Interviewer: The target is a bacterial thioesterase: MTNNFKNLNDDNNLANGFTNFEGDNLDNYLGHEMIEIKQNYVKSKITVKDHHKQPMGLVHGGLFSTLAETICSYGANFSDKGTFVGVNNNTDFLLSVQEGEILCIAEPVKIGRSYQLWECKMYHDQKLCAISKVRLSKIK

The starting minibinder is: MGLTKEERENLTVAKNMQHFFRYPLRAHRENKGKFRMSPSGVRFAEAQLARVERLIRRLRRKQ

This is the structural model for those sequences.
């Protein structure tokens, strides 16, 4: 498996400092790590732990929706001067995941004046395991 | 001298990040609508803001 991370200590890496969400927030408790932030592109990852799983031992479907919500929201807000909040999240679960890493890549489908639509593709072992569309609405 | 295409894109993203972190910090300081950030949330936002502002200043000097 090829690892595409940038050096997390590079001051020019816009994702630097996001890999350690500090404090009482959902992304920190999940262990969600930002890997890359660029114009119209956000990459993150998570290492599966037991508290990510539903009782039968598979990653909970809601985890995929949660990961997508975070990185699409950052993508939208970092791609436009306005302030955008998520108003819909639709996630399709394509393959079950039990262990290892999930790699998340968010890219825009539509950047409008009053809303944005972003797509998050999530991979496990280089296979697409979930895909989300997140709509964000401008509030400011 | 001037900025490369990548540097111009990074400057745009950094300015949007600056807005993203400034907005809740201002709302928190002004107690607008009783909006409050946790102490760790303030520290996180302030750290991100400091980093992106350094990058913005560096890129502006190169323009």
């Amino acid at each position: 498996m090829t690892n595409n991370f940038k050096n997390l200590n590079d001051d020019n890496n816009l994702a630097n400092g996001f890999t350690n969400f500090e404090g009482d927030n959902l992304d920190n408790y999940l262990g969600h790590e930002m890997i890359e932030i660029k114009q119209n592109y956000v990459k993150s990852k998570i290492t599966v732990k037991d508290h990510h799983k539903q009782p039968m031992g598979l990653v909970h479907g809601g985890l995929f929706s949660t990961l997508a919500e975070t990185i699409c929201s950052y993508g939208a807000n970092f791609s436009d001067k306005g302030t955008f909040v998520g108003v819909n999240n639709n996630t399709d679960f394509l393959l079950s995941v039990q262990e290892g890493e999930i790699l998340c890549i968010a890219e825009p489908v539509k950047i409008g004046r009053s809303y944005q639509l972003w797509e998050c593709k999530m991979y496990h072992d280089q296979k697409l395991c979930a895909i989300s569309k997140v709509r964000l609405s401008k509030i400011k | 001298m001037g900025l490369t295409k990548e540097e111009r894109e990074n400057l745009t993203v950094a300015k949007n990040m600056q807005h993203f972190f400034r907005y809740p910090l201002r709302a928190h300081r002004e107690n607008k609508g009783k909006f409050r950030m946790s102490p760790s949330g303030v520290r996180f936002a302030e750290a991100q803001l400091a980093r992106v502002e350094r990058l913005i200043r560096r890129l502006r000097r190169k323009q």

Designer: Every structure and binding outcome here is a model's prediction, not a measurement.

Interviewer: Would you expect V13I, F20W and Q48K together to weaken binding?

Designer: Yes, far weaker binding is predicted. In the starting design, our baseline, the binder's first helix sets Val13 against target Leu14 and Gln39, and Phe20 against target Tyr74, Asn77 and Phe78. From the second helix, Gln48 hydrogen-bonds to the backbone of target Gly17. The mutant cannot be placed reliably, and no single mutation can be blamed.

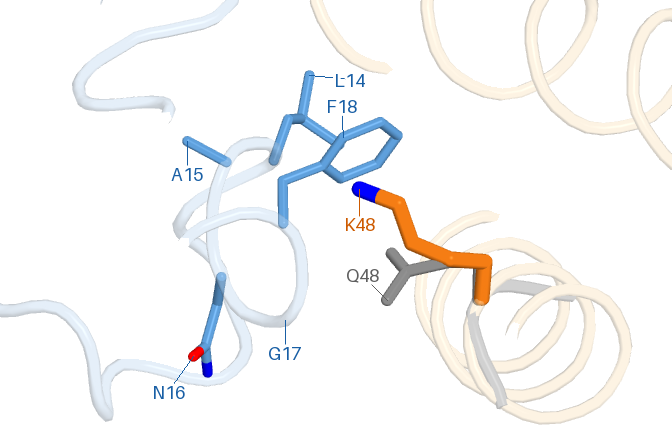
Q48K overlaid on the baseline pose near target Gly17 and Phe18, with the old side chain gray, the new one orange and target residues blue. Dashes in these pictures mark polar contacts in a single prediction; the discussion ignores those that don't recur across predictions.

Interviewer: Classify T12I, M17H and F20S: enhancing, neutral or detrimental?

Designer: Strongly detrimental, by prediction, with no dependable pose. Binder Thr12 only grazes the target, but Met17 lies against target Leu14, Phe18 and Phe78. Making positions 17 and 20 more polar plausibly undermines the hydrophobic contact.

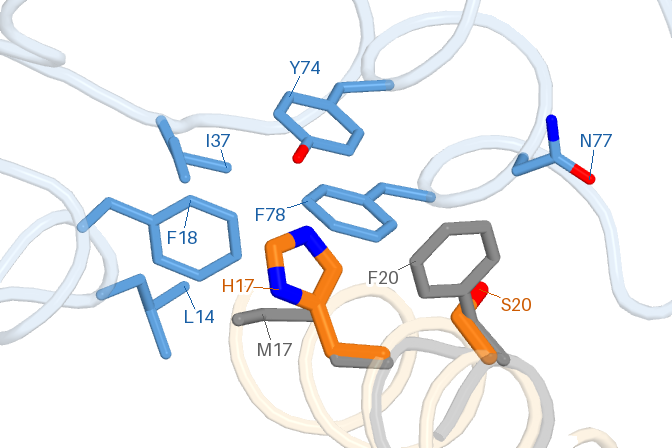
M17H and F20S overlaid on the baseline pose near target Leu14, Phe18, Tyr74 and Phe78.

Interviewer: Would N16Q, M17V and R58Y be a step backward?

Designer: Yes, predicted binding worsens greatly. Binder Asn16 hydrogen-bonds to the backbone of target Phe78, and binder Arg58 to target Asn12. Both bonds are at risk, and valine lacks methionine's reach, but without a trustworthy pose these remain guesses.

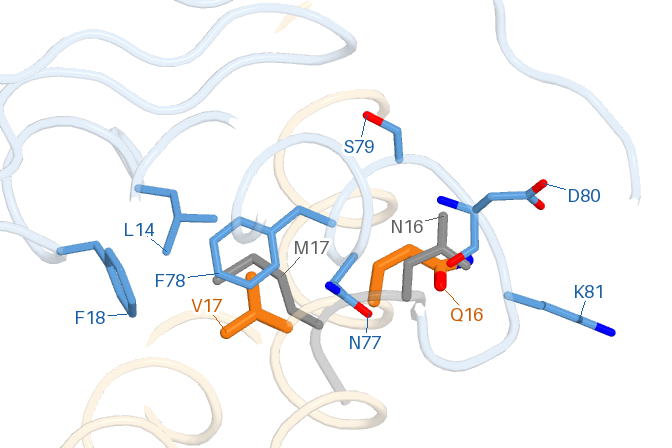
N16Q and M17V near target Leu14, Phe18, Phe78 and Asp80.

Interviewer: Do V13M, M17W and Q48F push predicted affinity up or down?

Designer: Far down, the model says, and the placement is uncertain. All three enlarge side chains already touching the target, so crowding around its Leu14 and Phe18 is possible.

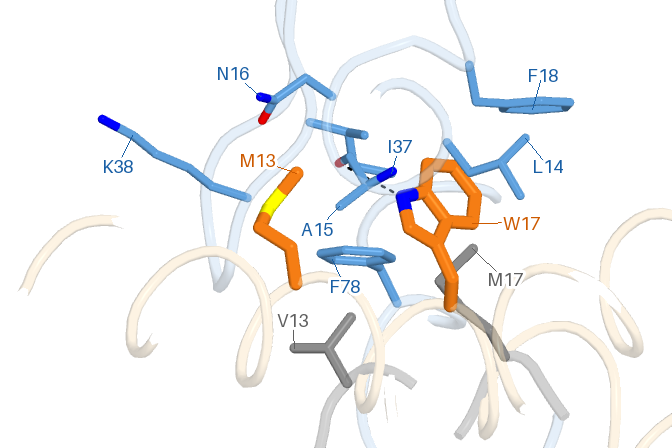
M17W and V13M near target Leu14, Phe18 and Phe78.

Interviewer: Is weaker binding predicted for F20L alone?

Designer: Yes, it is predicted to be much weaker, with no reliable pose. Leucine is still hydrophobic, so I infer that target Tyr74 and Phe78 favor a flat ring of about phenylalanine's size.

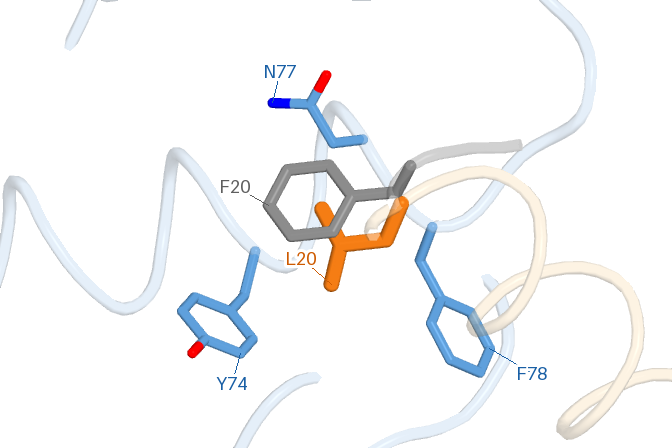
F20L beside target Tyr74, Asn77 and Phe78.

Interviewer: How would you classify N16Y?

Designer: Detrimental in the prediction, though less severely, and the pose is unresolved. The binder's small Asn16 amide bonds to the backbone of target Phe78 and rests against Asp80. Tyrosine's hydroxyl probably sits too far out to substitute.

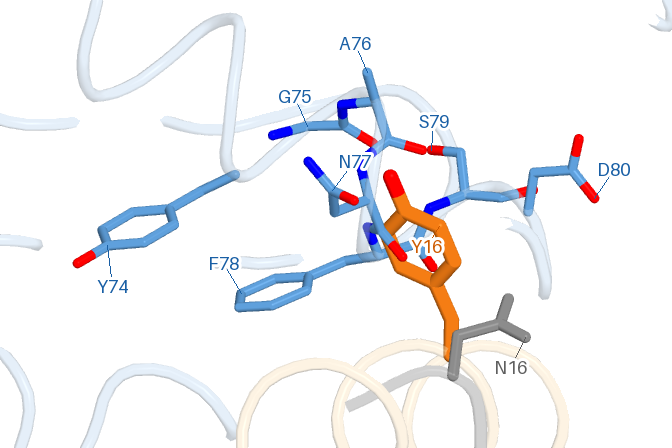
N16Y overlaid on the baseline pose near target Phe78 and Asp80.

Interviewer: Is V13N a step backward?

Designer: Yes, a large predicted one, leaving no convincing pose. Asparagine is close to valine in size but polar, which likely suits target Leu14 poorly.

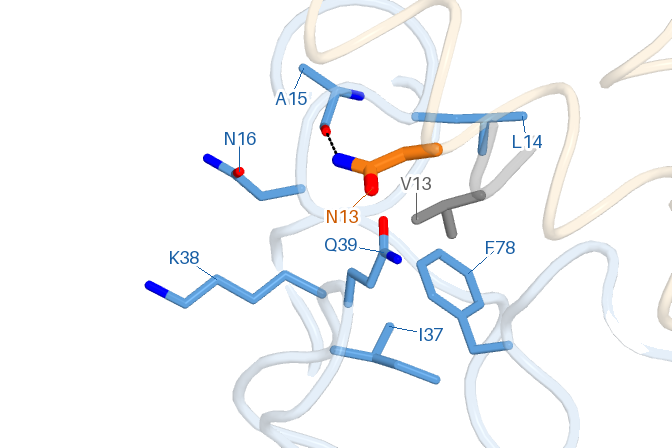
V13N near target Leu14, Gln39 and Phe78.

Interviewer: Which way does N16F move computed affinity?

Designer: Down, by prediction, again without a firm placement. Phenylalanine cannot make the binder asparagine's bond to target Phe78. Both aromatic replacements suggest that extra surface doesn't compensate.

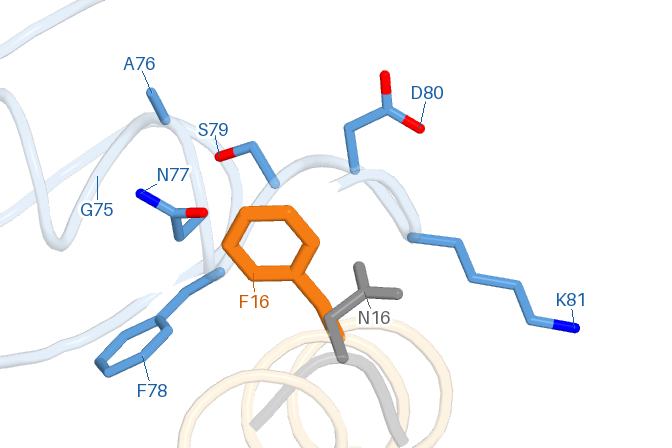
N16F overlaid on the baseline pose near target Phe78 and Asp80.

Interviewer: Would you expect F20Y, G41N and R51F to bind less well than the baseline?

Designer: No, better binding is predicted, and this mutant becomes the baseline. Binder Tyr20 keeps the old ring's partners. Where glycine made no steady contact, binder Asn41 hydrogen-bonds to target Asn25 and the Asp24 backbone. Binder Phe51 trades arginine's bonds to the target's Asn13 and Asn16 backbones for packing against Leu14, Asn16 and Gly17. Binder Met17 loses touch with target Phe18. The new bonds and the packing could both help, but I can't divide the credit.

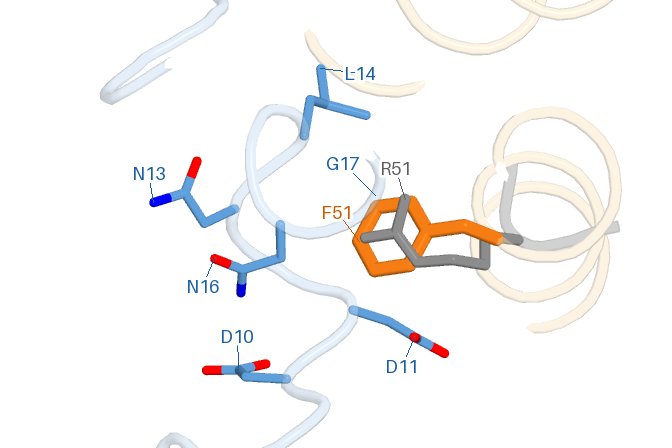
R51F near target Asn13, Leu14, Asn16 and Gly17.

Interviewer: Is L55V enhancing, neutral or detrimental?

Designer: Enhancing, the model predicts, so it joins the baseline. In the binder's second helix, Val55 keeps leucine's contact with target Leu14 and adds Asp11, while binder Val13 now reaches target Phe78. The shorter side chain may let the helices settle closer to the target.

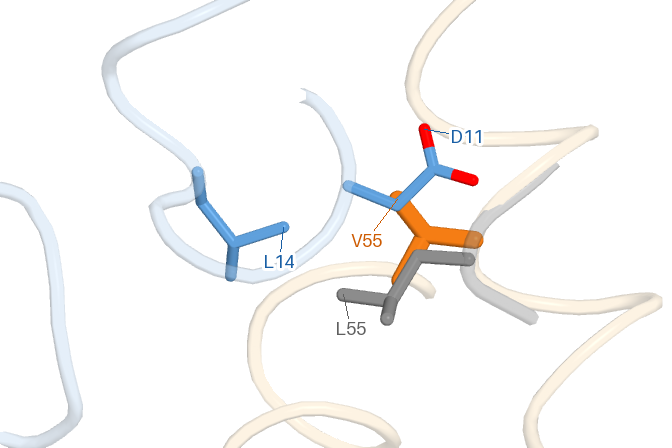
L55V beside target Asp11 and Leu14.

Interviewer: Would Q18R, N41D and Q48K set the binder back?

Designer: Yes, predicted binding worsens sharply and the pose changes. Binder position 18 makes no steady contact either way. Binder Asp41 leaves target Asp24 and Asn25 for Lys38 and Phe78, while binder Lys48 leaves target Gly17 and Phe18 and just brushes Asp80. Repulsion between Asp41 and the target's Asp24 could contribute, though it isn't tested separately.

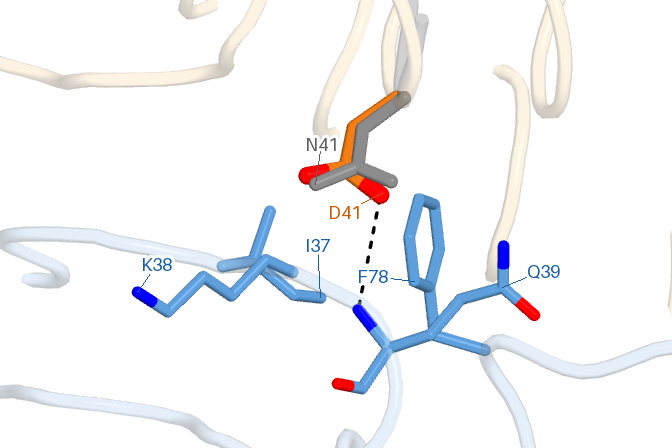
N41D near target Lys38 and Phe78, with the baseline binder overlaid on the new pose.

Interviewer: Up or down for N10Y, Y20F and F51T?

Designer: Far down in predicted affinity, with no secure pose. Binder Asn10 has only glancing contacts, and phenylalanine at 20 is accommodated in the starting design. I suspect the loss of the binder's Phe51 ring from target Leu14 and Gly17, but tyrosine at 10 might also intrude.

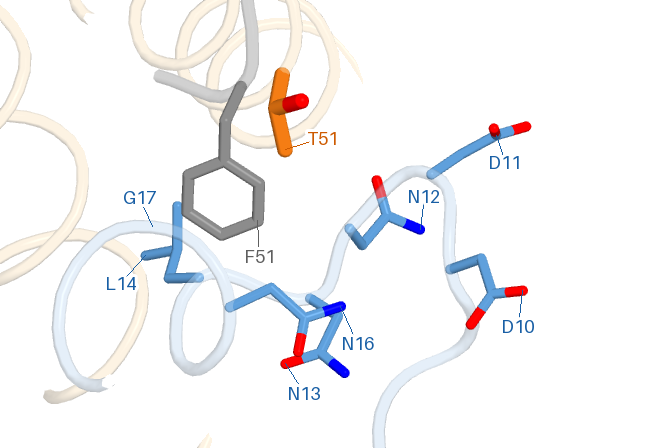
F51T near target Asp10, Leu14, Asn16 and Gly17.

Interviewer: Is weaker binding expected with E9L, F21S and F51L?

Designer: Yes, it is predicted to be far weaker, and the model can't settle on a pose. Binder Glu9 touches target Gln39, and binder Phe21 meets target Phe78. With Phe51 also replaced, two interface rings disappear together, which may be the main cost.

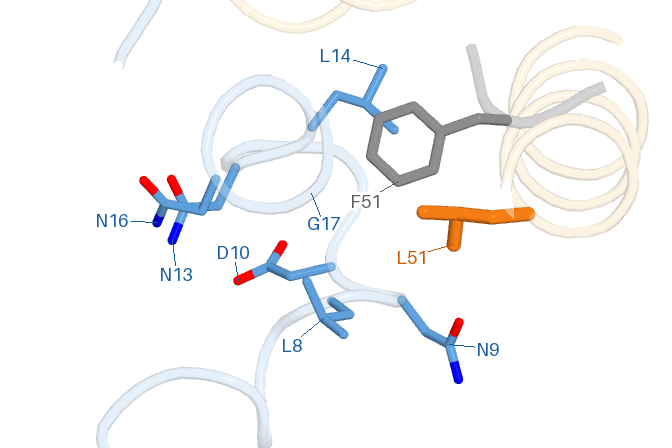
F51L near target Asp10, Leu14, Asn16 and Gly17.

Interviewer: How do you classify V13W?

Designer: Strongly detrimental, by prediction, with the placement in doubt. Binder Val13 sits among target Leu14, Gln39 and Phe78, where tryptophan is probably too bulky. Given the asparagine result, this site seems to need something both small and nonpolar.

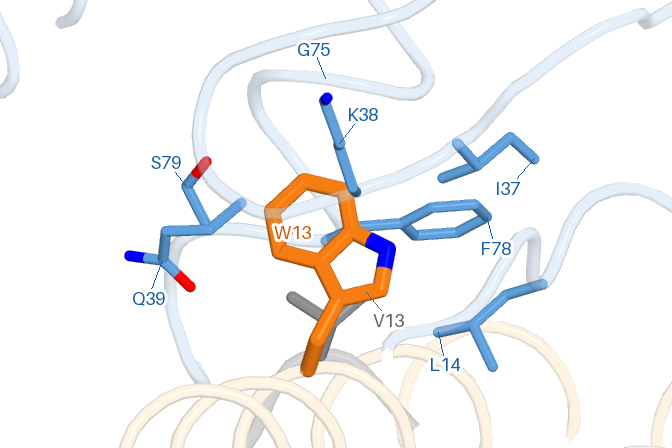
V13W near target Leu14, Gln39 and Phe78.

Interviewer: Are M17W, N41R and F44V a step backward?

Designer: Yes, a long one in the model, which finds no reliable pose. The binder gains bulk beside target Leu14 and Phe78, loses the amide that bonds to target Asp24 and Asn25, and loses a ring lying against target Phe18 and Phe21. Any of these could matter.

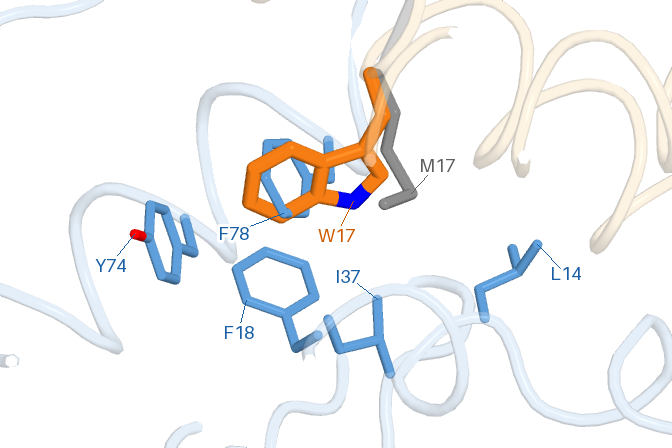
M17W overlaid on the baseline pose near target Leu14, Phe18 and Phe78.

Interviewer: Do H19D, K32D and Q48P raise or lower modelled affinity?

Designer: They raise predicted affinity, making this the baseline. Binder Asp19 gives up histidine's bond to target Thr83, and loop position 32 makes no steady contact before or after. Binder Pro48 loses glutamine's backbone bond but still rests against target Gly17 and Phe18. Binder Met17 and Phe21 regain target Phe18, and binder Asn10 bonds to the target's Asn12 backbone, though binder Phe44 loses target Phe21. Proline usually strains a helix; here it may allow closer packing, but its own effect isn't isolated.

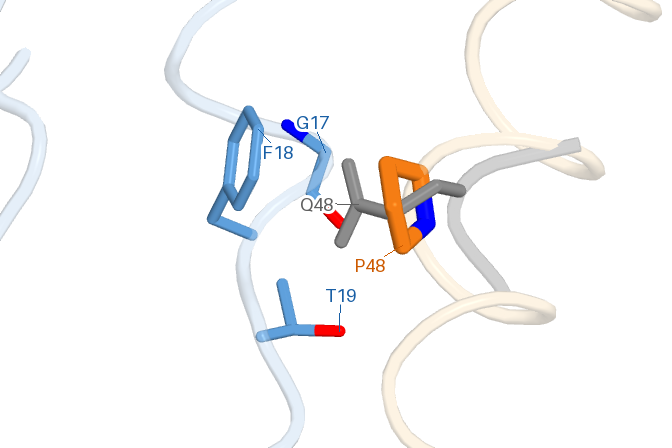
Q48P beside target Gly17, Phe18 and Thr19.

Interviewer: Would you expect M17V, Y20L and F44N to bind less well?

Designer: Yes, much less well by prediction, with no credible pose. Binder Phe44 lies against target Phe18 and Asn28, and Met17 and Tyr20 both meet target Phe78. Shrinking all three probably strips away hydrophobic contact, consistent with the earlier leucine result at 20.

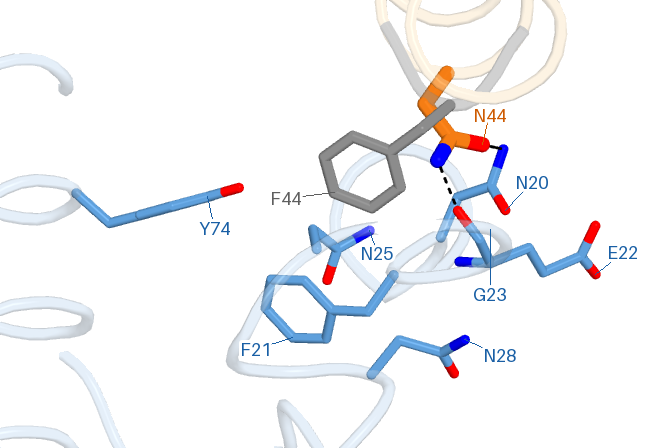
F44N near target Phe21, Asn28 and Tyr74.

Interviewer: Which design comes out best overall?

Designer: The one carrying H19D, F20Y, K32D, G41N, Q48P, R51F and L55V. It is predicted to bind far better than the start, with a confidently modelled interface.

Its sequence is: MGLTKEERENLTVAKNMQDYFRYPLRAHRENDGKFRMSPSNVRFAEAPLAFVERVIRRLRRKQ

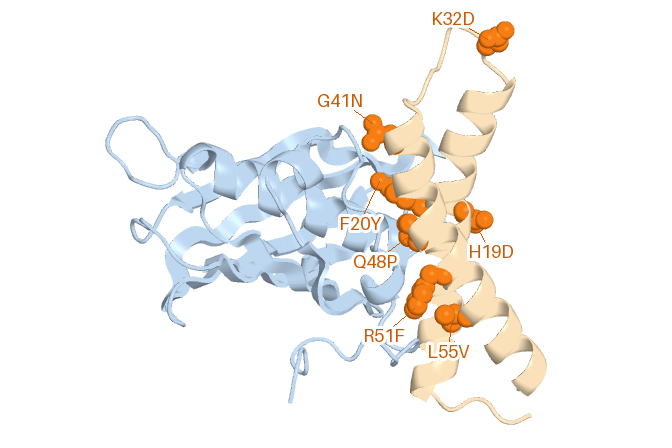
The final complex, with the target pale blue, the binder pale orange and side chains that differ from the start as orange spheres.

Interviewer: What does this target want from a binder?

Designer: The predictions favor covering its Leu14, Phe18, Tyr74 and Phe78 with closely fitted hydrophobic side chains. On the binder's first helix, that means a small valine at 13, a flexible methionine at 17, tyrosine or phenylalanine at 20, and phenylalanine at 21. On the second, it means rings at 44 and 51 and valine at 55, with proline accepted at 48.

Polar contacts border that core. Binder Asn16 bonds to the target's Phe78 backbone, and binder Asn41 to target Asp24 and Asn25. In the final model, binder Arg43 and Arg58 also form salt bridges with target Glu22 and Asp11, respectively.

The predictions most clearly disfavor bulk or polarity at 13, aromatic rings at 16, and leucine at 20. Replacing Met17, putting a charge at 41 or 48, or removing the rings at 21, 44 or 51 also fares badly, but those mutations appear only in combinations, so that advice is less certain.